# Shaping a minibinder for a bacterial dioxygenase

Our target is a 2OG-Fe dioxygenase family protein from Paenibacillus mucilaginosus, or possibly one domain of it. The site is a stretch of largely hydrophobic beta strands, bordered by loops rich in arginine.

Target sequence: MVRRHVRPPRAGERLGHQDHQYRILAKPQEAGLPTPEGIHRDGTTFILTFLIERCSIEGGETGIYSLNREPIGRLTLAEPMDCIIGDDRRTMHGVTPVTLRPGAESGYRDVLIAAFTKIPRGND

Starting binder, 63 residues: MKKKRVYFINRKKLKELLEEYEEFEESGEEIGPEDFDFPDFDDEDSEEIKEVLLEFIKIIDNN

Here is the predicted structure of the unmutated complex.
């Protein structure tokens, strides 16, 4: 059997994506900053954040805001494979700092971020 | 009221979608968003969100 069959994309638009894995470190007396730029937009259509792992940290809460910076929702991804999909056209987002749990010497937050953008079909 | 612009999919649901995807792959049939038991996405962008999630499932299945 072939690995997979996917319906041909429709004429007009296709869904492109860029995905990146990030590890944000937390150290004694130095919080990790998942979004050092603060609340922002990436200029894409949808942002998907997928939790790979949380190790010995607190914080790392995802906040979603209106374009007027009013809070829409907050959620901390807690379990590996939990994910959030946000509408990057209509919302902004940010993640709070990650800090070490008491007694830990190091910690991290690992995520996969997939940014999806609708692209006019070129067929080239 | 404004939660409709942010969607949470927990690990259990995502695992179920991955299993569905793998079953469709083995069958050799063409697949699209309508072939999956997606969560309710109650807004005008429902079909776009399903496409995004299907593409993401392909990404993690390939890894």
């Amino acid at each position: 059997m072939v690995r997979r069959h996917v319906r041909p994309p429709r004429a007009g638009e296709r869904l492109g994506h860029q995905d990146h894995q990030y590890r944000i470190l937390a150290k004694p007396q130095e919080a990790g900053l998942p979004t050092p730029e603060g609340i922002h937009r990436d200029g894409t259509t949808f942002i998907l954040t997928f939790l790979i792992e949380r190790c010995s940290i607190e914080g790392g809460e995802t906040g979603i805001y209106s374009l007027n910076r009013e809070p829409i929702g907050r959620l901390t991804l807690a379990e590996p494979m939990d994910c959030i999909i946000g509408d990057d056209r209509r919302t902004m987002h940010g993640v709070t700092p990650v800090t070490l749990r008491p007694g830990a010497e190091s910690g991290y937050r690992d995520v996969l971020i997939a940014a999806f953008t609708k692209i006019p079909r070129g067929n080239d | 009221m404004k939660k409709k612009r942010v969607y949470f999919i927990n690990r259990k649901k995502l695992k179920e979608l991955l299993e569905e995807y793998e079953e469709f792959e083995e069958s050799g049939e063409e697949i699209g968003p309508e072939d999956f038991d997606f969560p309710d996405f109650d807004d005008e962008d429902s079909e776009e969100i399903k496409e995004v999630l299907l593409e993401f499932i392909k990404i993690i299945d390939n890894n």

The binder pairs a short strand with the target's C83 and I85 through backbone hydrogen bonds, and lays two helices, joined by a long acidic loop, against the surface nearby. All the structures and binding effects here are computed predictions, and none has been measured. Each set of changes is made to the best design so far.

## The strand entrance and the acidic loop

What are R5P, G32K and D45E likely to do to binding? The binder's R5 lies against target R90 and T91, G32 grazes target R7, and D45 forms salt bridges with target R89 and R90. Likely nothing, the prediction says. P5 keeps the backbone hydrogen bond to target D87 and touches I72, while K32 and E45 find no lasting partner. Relief from charge repulsion at R90 may offset the lost bridges.

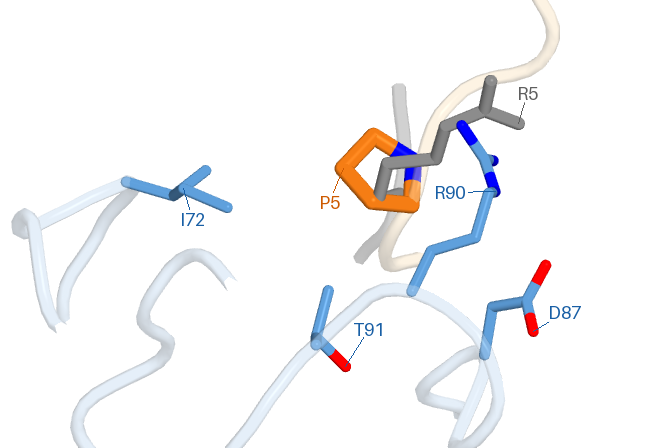
R5P beside target I72, D87, R90 and T91, with the old side chain gray, the new one orange and target residues blue. Here and below, any dashes link polar atoms that lie close in one sampled model; only those that persist from model to model count as bonds in the text.

How would you rate G32K and D45E with I60L, where the original isoleucine just brushes target F50 and L112? Neutral, most likely, for predicted binding. L60 settles against F50, and this time E45 reaches target F46 and R89. These conservative swaps appear to trade one modest contact for another.

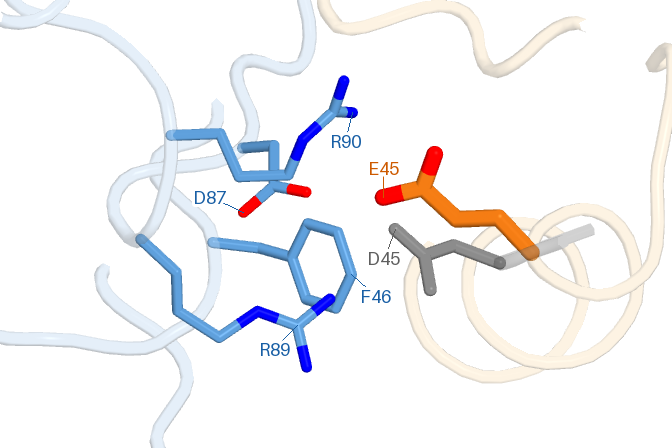
D45E with target F46, D87, R89 and R90.

Would you class R5P, L14M and I49V as enhancing affinity, reducing it or neutral? R5 we have met; L14 rests on target F50 and M81, and I49 on target F46. The modelled effect is neutral. M14 adds target C83 and V49 adds I85, but the binder's I9 stops leaning on C83, so gains and losses may cancel.

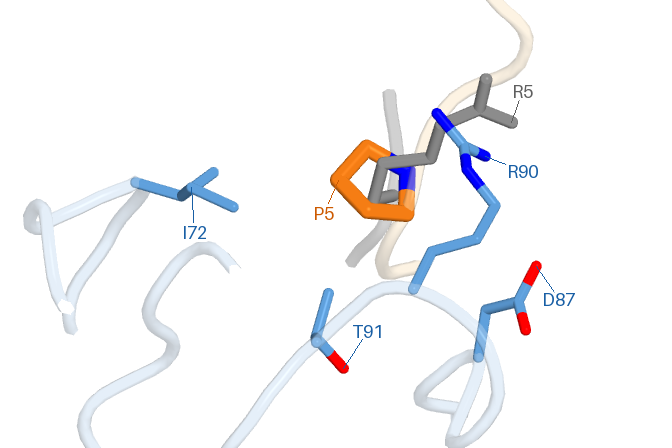
R5P among target I72, D87, R90 and T91.

## The helices against the sheet

Would we regret ordering F8I, V52E and F56L? On the binder's strand, F8 touches target L75, L77 and D82. In its second helix, V52 covers target L15, F46 and F116, and F56 covers L48, F50, L112 and A114. Probably: predicted binding is far worse, and no reliable complex emerges. Burying a charge while shrinking two aromatic residues could undo the hydrophobic interface, though we cannot apportion blame.

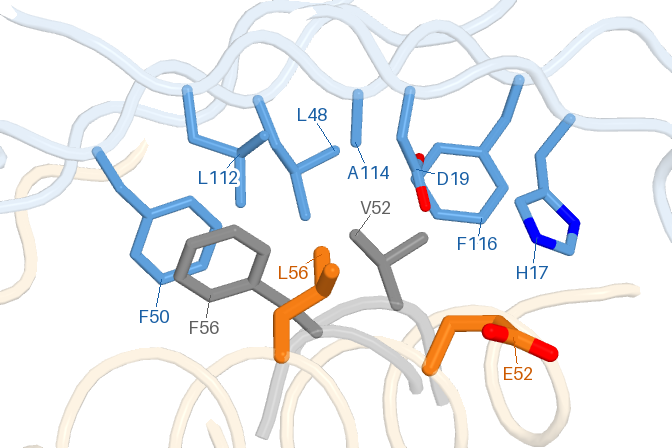
F56L and V52E with target H17, D19, L48, F50, L112, A114 and F116.

What should we expect from D35Q, D45P and E48R? All three acids form salt bridges: D35 with target R7, D45 with R89 and R90, and E48 with R89 and K118. Binding is predicted to diminish. The binder shifts and those bridges vanish, while R48 turns to target L15, F116 and H17. Losing so much charge complementarity beside basic residues is a plausible cause.

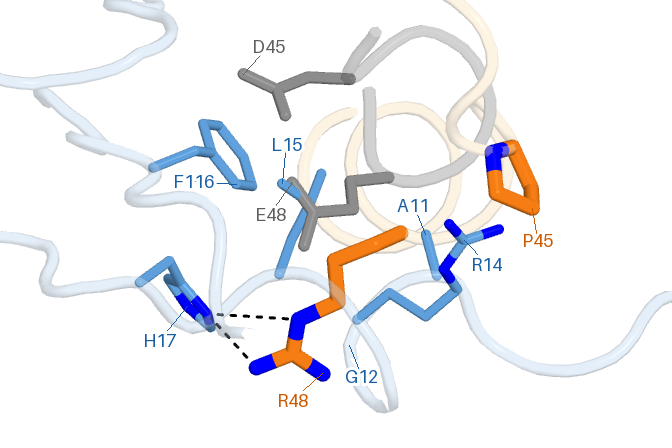
E48R and D45P near target R14, L15, H17 and F116, with the old binder overlaid on the new pose.

How do you rate L14M and G32K on their own? Recall that L14, in the first helix, contacts target F50 and M81, while G32 hardly reaches target R7. Beneficial, by the prediction, and this becomes the best design so far. Flexible M14 extends to target C83, perhaps filling the hydrophobic patch better, and K32 makes no stable contact. Each change has already appeared in a neutral design, so context seems to matter and neither earns sole credit. Both carry forward.

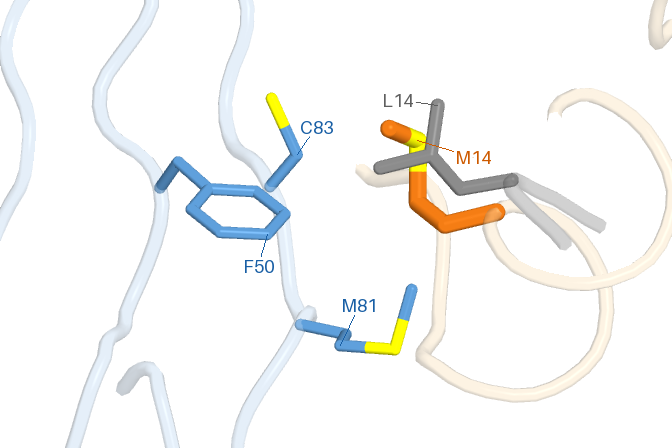
L14M with target F50, M81 and C83.

## The paired strand and the first helix

Is the pair F8H and I9R affinity-enhancing, affinity-reducing or neutral? F8 lies on target L75, L77 and D82, and I9 on target I85. Affinity-reducing, as modelled. H8 retains only L75, and R9 keeps its backbone bond to target C83 but leaves I85. Strand pairing apparently needs support from hydrophobic side chains.

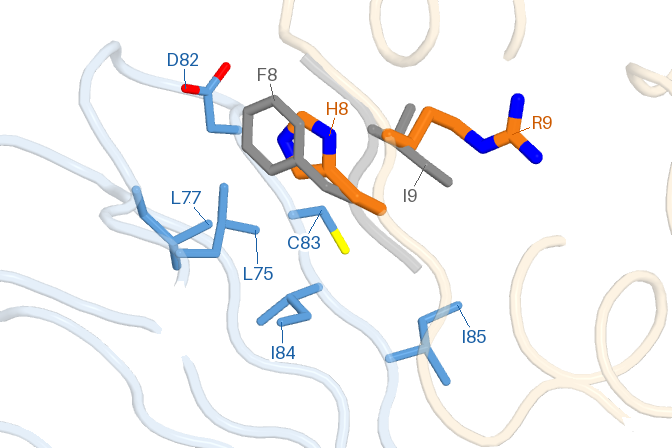
F8H and I9R with target L75, L77, D82, C83, I84 and I85.

Would we be sorry to have ordered K13E, M14I and D45E? K13 has no regular partner, M14 touches target F50, M81 and C83, and D45 pairs with target R90. Not really; predicted binding is about the same. I14 loses F50 and E45 disengages, but the binder's K4, R5 and V6 pick up contacts that may compensate.

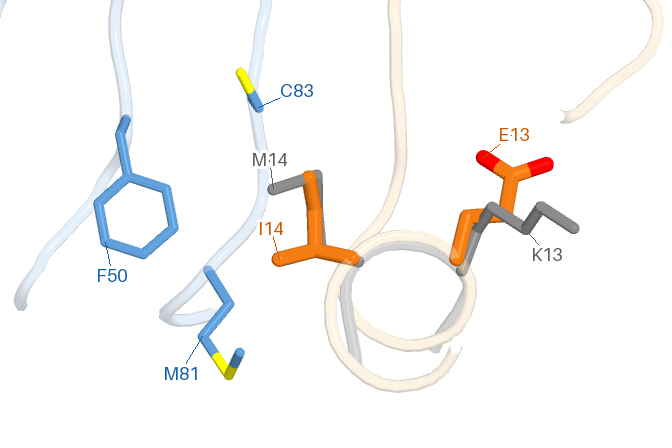
M14I and K13E, shown with target F50, M81 and C83.

What might R5E and E51H do? R5 holds its positive charge close to target R90, and E51 leans on target L15. Likely nothing, as computed. H51 stays on L15 and E5 gains a salt bridge to R90, but the binder's E44 and D45 lose theirs. The target's arginine seems simply to exchange partners.

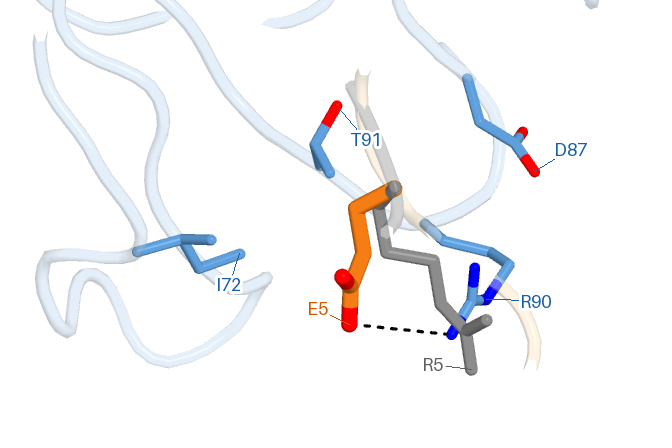
R5E beside target I72, D87, R90 and T91.

What rating would you give Y7V, R11Y and M14W? Y7 pairs its backbone with target I85; R11 lies along target E79, P80 and M81, with a salt bridge to E79; M14 sits on target F50, M81 and C83. Harmful to predicted binding, by a wide margin. Y11 gives up the bridge, yet most contacts survive and W14 adds a hydrogen bond to M81. Tryptophan may be too bulky here, but the contacts do not explain so large a drop.

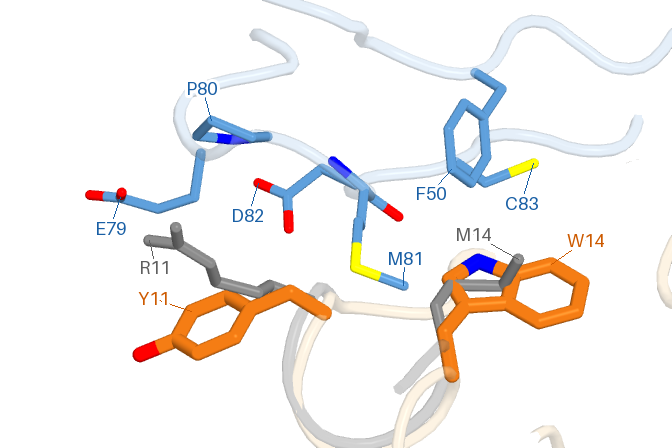
R11Y and M14W with target F50, E79, P80, M81, D82 and C83.

How would you classify K15E, E19K and D40G? Of the original residues, only K15 consistently touches the target, at M81. Neutral for expected affinity. E15 still touches M81 and the other two remain unengaged, which suggests these charges matter little in this pose.

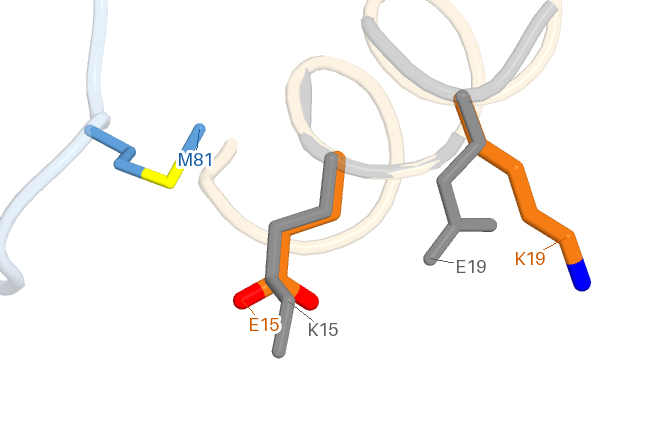
K15E and E19K, shown with target M81.

Would ordering I9Q, R11K and L18M bring regret? I9 rests on target I85, R11 spans target E79 to D82, and L18 skims target M81. Probably; modelled binding gets worse. K11 preserves the salt bridge and M18 meets M81, but Q9 leaves I85 and the binder's F8 slips off target L77. As with I9R, a polar residue at position 9 may loosen the strand's packing.

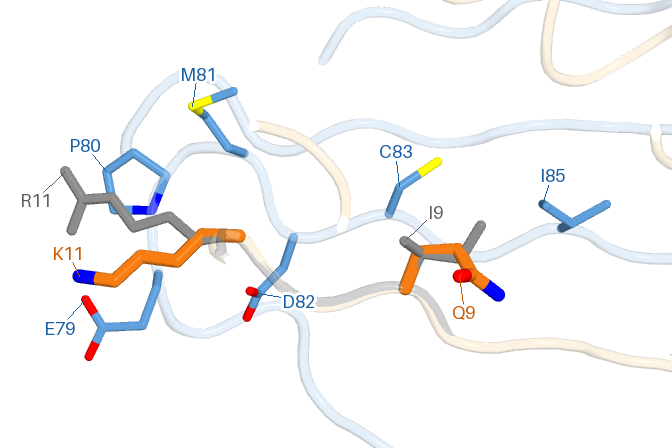
R11K and I9Q with target E79, P80, M81, D82, C83 and I85.

## The second helix and its neighbors

What are F8L, R11E and L53Y likely to do? F8 covers target L75, L77 and D82, R11 pairs with target E79, and L53 touches target I85. They are predicted to diminish binding greatly. L8 trades its old partners for target I84, E11 faces E79 with a like charge, and Y53 reaches the backbone of target C83 and I85 as the binder's I9 loses I85. Repulsion and crowding could both contribute.

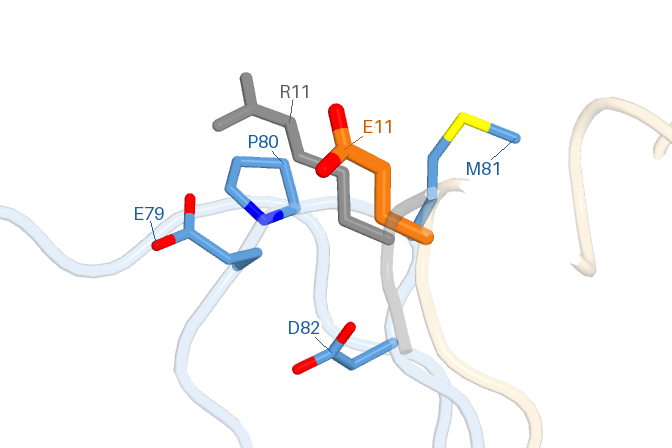
R11E beside target E79, P80, M81 and D82.

How would you rate E48D, L53I and F56Y? E48 bridges to target R89 and K118, L53 meets target I85, and F56 nestles among target L48, F50, L112, A114 and F116. Harmful, most likely, to computed binding. I53 keeps I85, the shorter D48 loses R89, and Y56 bonds to the backbone of L112 but leaves F116. That bond may not repay the cost of placing a hydroxyl in oily surroundings.

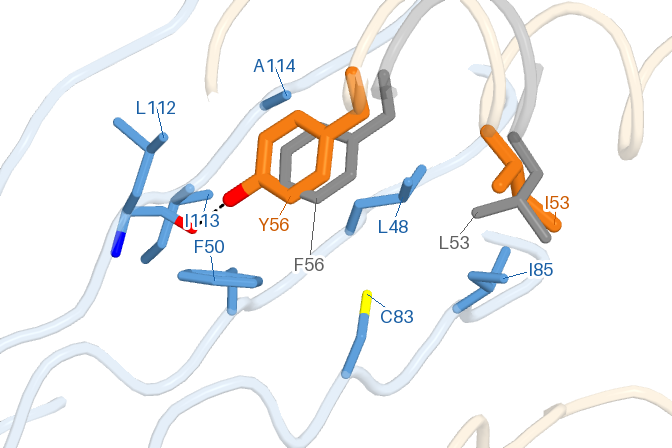
F56Y and L53I with target L48, F50, C83, I85, L112, I113 and A114.

Do Y7K, N10D and F56P enhance affinity, reduce it or leave it alone? Y7 pairs with target I85, N10 grazes target M81 and D82, and F56 occupies that same hydrophobic patch. They sharply reduce predicted affinity, and the binder cannot be placed with confidence. Proline removes the aromatic ring and probably disrupts the helix, although it is not tested alone.

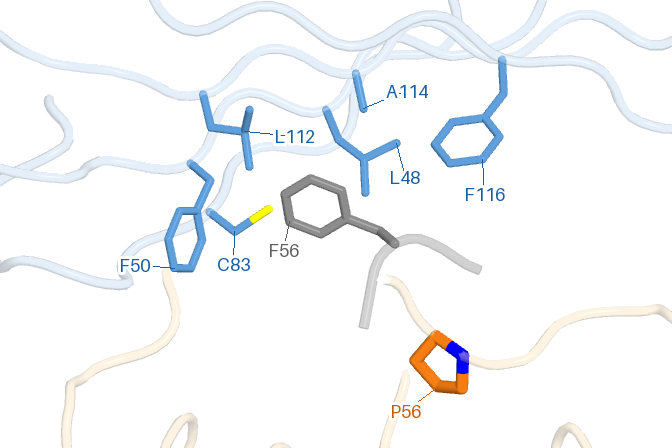
F56P laid onto the earlier design's pose, with target L48, F50, C83, L112, A114 and F116.

## The long loop and the arginine rim

Would we regret ordering R5Q, S27K and E44A? R5 sits beside target R90, E44 forms a salt bridge with that arginine, and S27 has no steady partner. No, predicted binding improves, and all three carry forward in the new best design so far. Q5 hydrogen-bonds to the backbone of R90 without the charge repulsion. The pose shifts, bringing the binder's F38 and P39 onto target I85, and its F41 and A44 onto target F46, while R11 and M14 shed some contacts. Hydrophobic packing by the loop may drive the gain, but no single change can claim it.

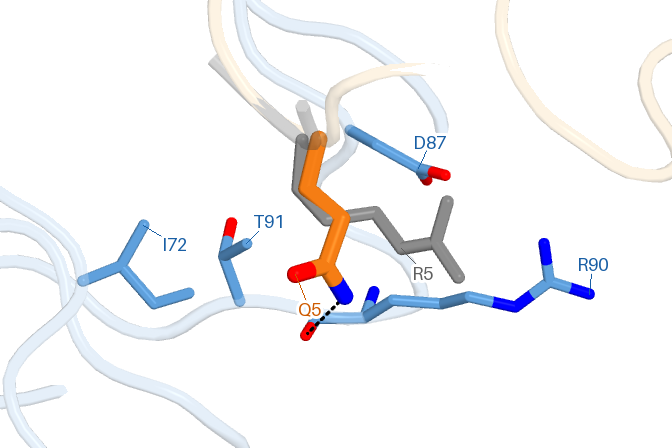
R5Q with target I72, D87, R90 and T91.

What will D43I, E47P and I49A likely do? In this pose, D43 bonds to target R89 and R90, E47 touches target R14, and I49 touches target F46. Likely diminish binding, says the prediction. The replacements make little or no contact, the binder moves again, and its F38, P39 and F41 lose their recent packing. The original residues may help hold the loop down.

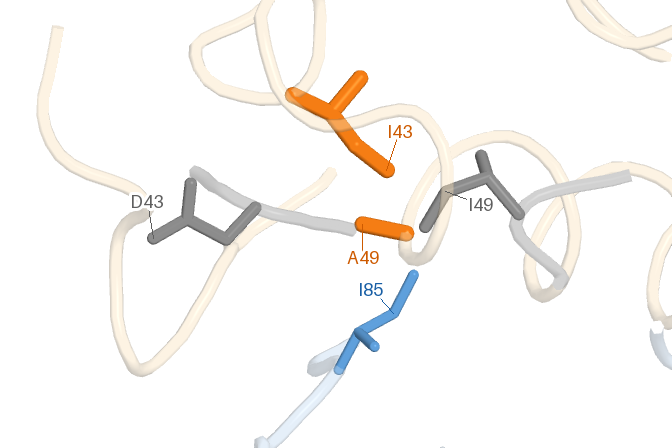
D43I and I49A near target I85, with the old binder overlaid on the new pose.

How do you rate F41I, A44S and I59E? F41 lies across target F46, I85, G86 and D87, A44 touches F46, and I59 covers target F50 and L112. Very harmful, as predicted. The pose shifts, I41 and S44 lose touch with the target, and E59 ends up near the target's acidic D19. Giving up hydrophobic contacts in both loop and helix probably explains the loss.

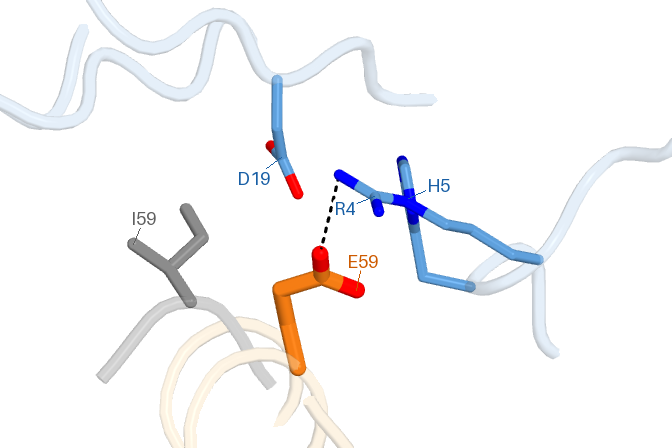
I59E near target R4, H5 and D19, with the old binder overlaid on the new pose.

## The whole interface

The best design overall carries R5Q, L14M, S27K, G32K and E44A. It is predicted to bind far better than the start, with a confidently modelled interface.

Its sequence: MKKKQVYFINRKKMKELLEEYEEFEEKGEEIKPEDFDFPDFDDADSEEIKEVLLEFIKIIDNN

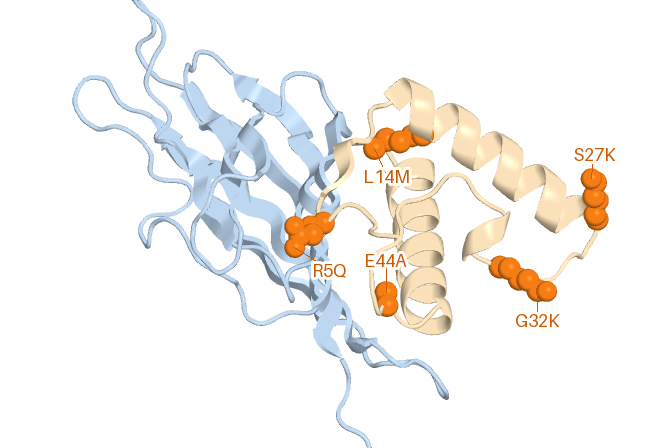
The final complex, with the target pale blue, the binder pale orange and side chains that differ from the start as orange spheres.

So what does this target want? Because the changes come in groups, the lessons for single positions are inferences. The predictions favor a binder strand paired with target C83, I85 and D87, with an aromatic F8 and a hydrophobic I9. They favor an uncharged, polar residue at binder position 5 beside target R90, and a flexible hydrophobic one at 14 against target F50 and M81.

In the binder's loop, they favor F38, P39, F41 and a small A44 over target I85 and F46, with acids at 43, 45 and 48 facing the basic rim. The second helix does best with nonpolar I49, V52, F56 and I59 against the sheet.

They disfavor designs that put polar or charged residues at these hydrophobic positions, proline in the second helix, or an acid facing target E79. An extra hydrogen bond or salt bridge is no guarantee of better predicted binding, especially when hydrophobic packing is lost along the way.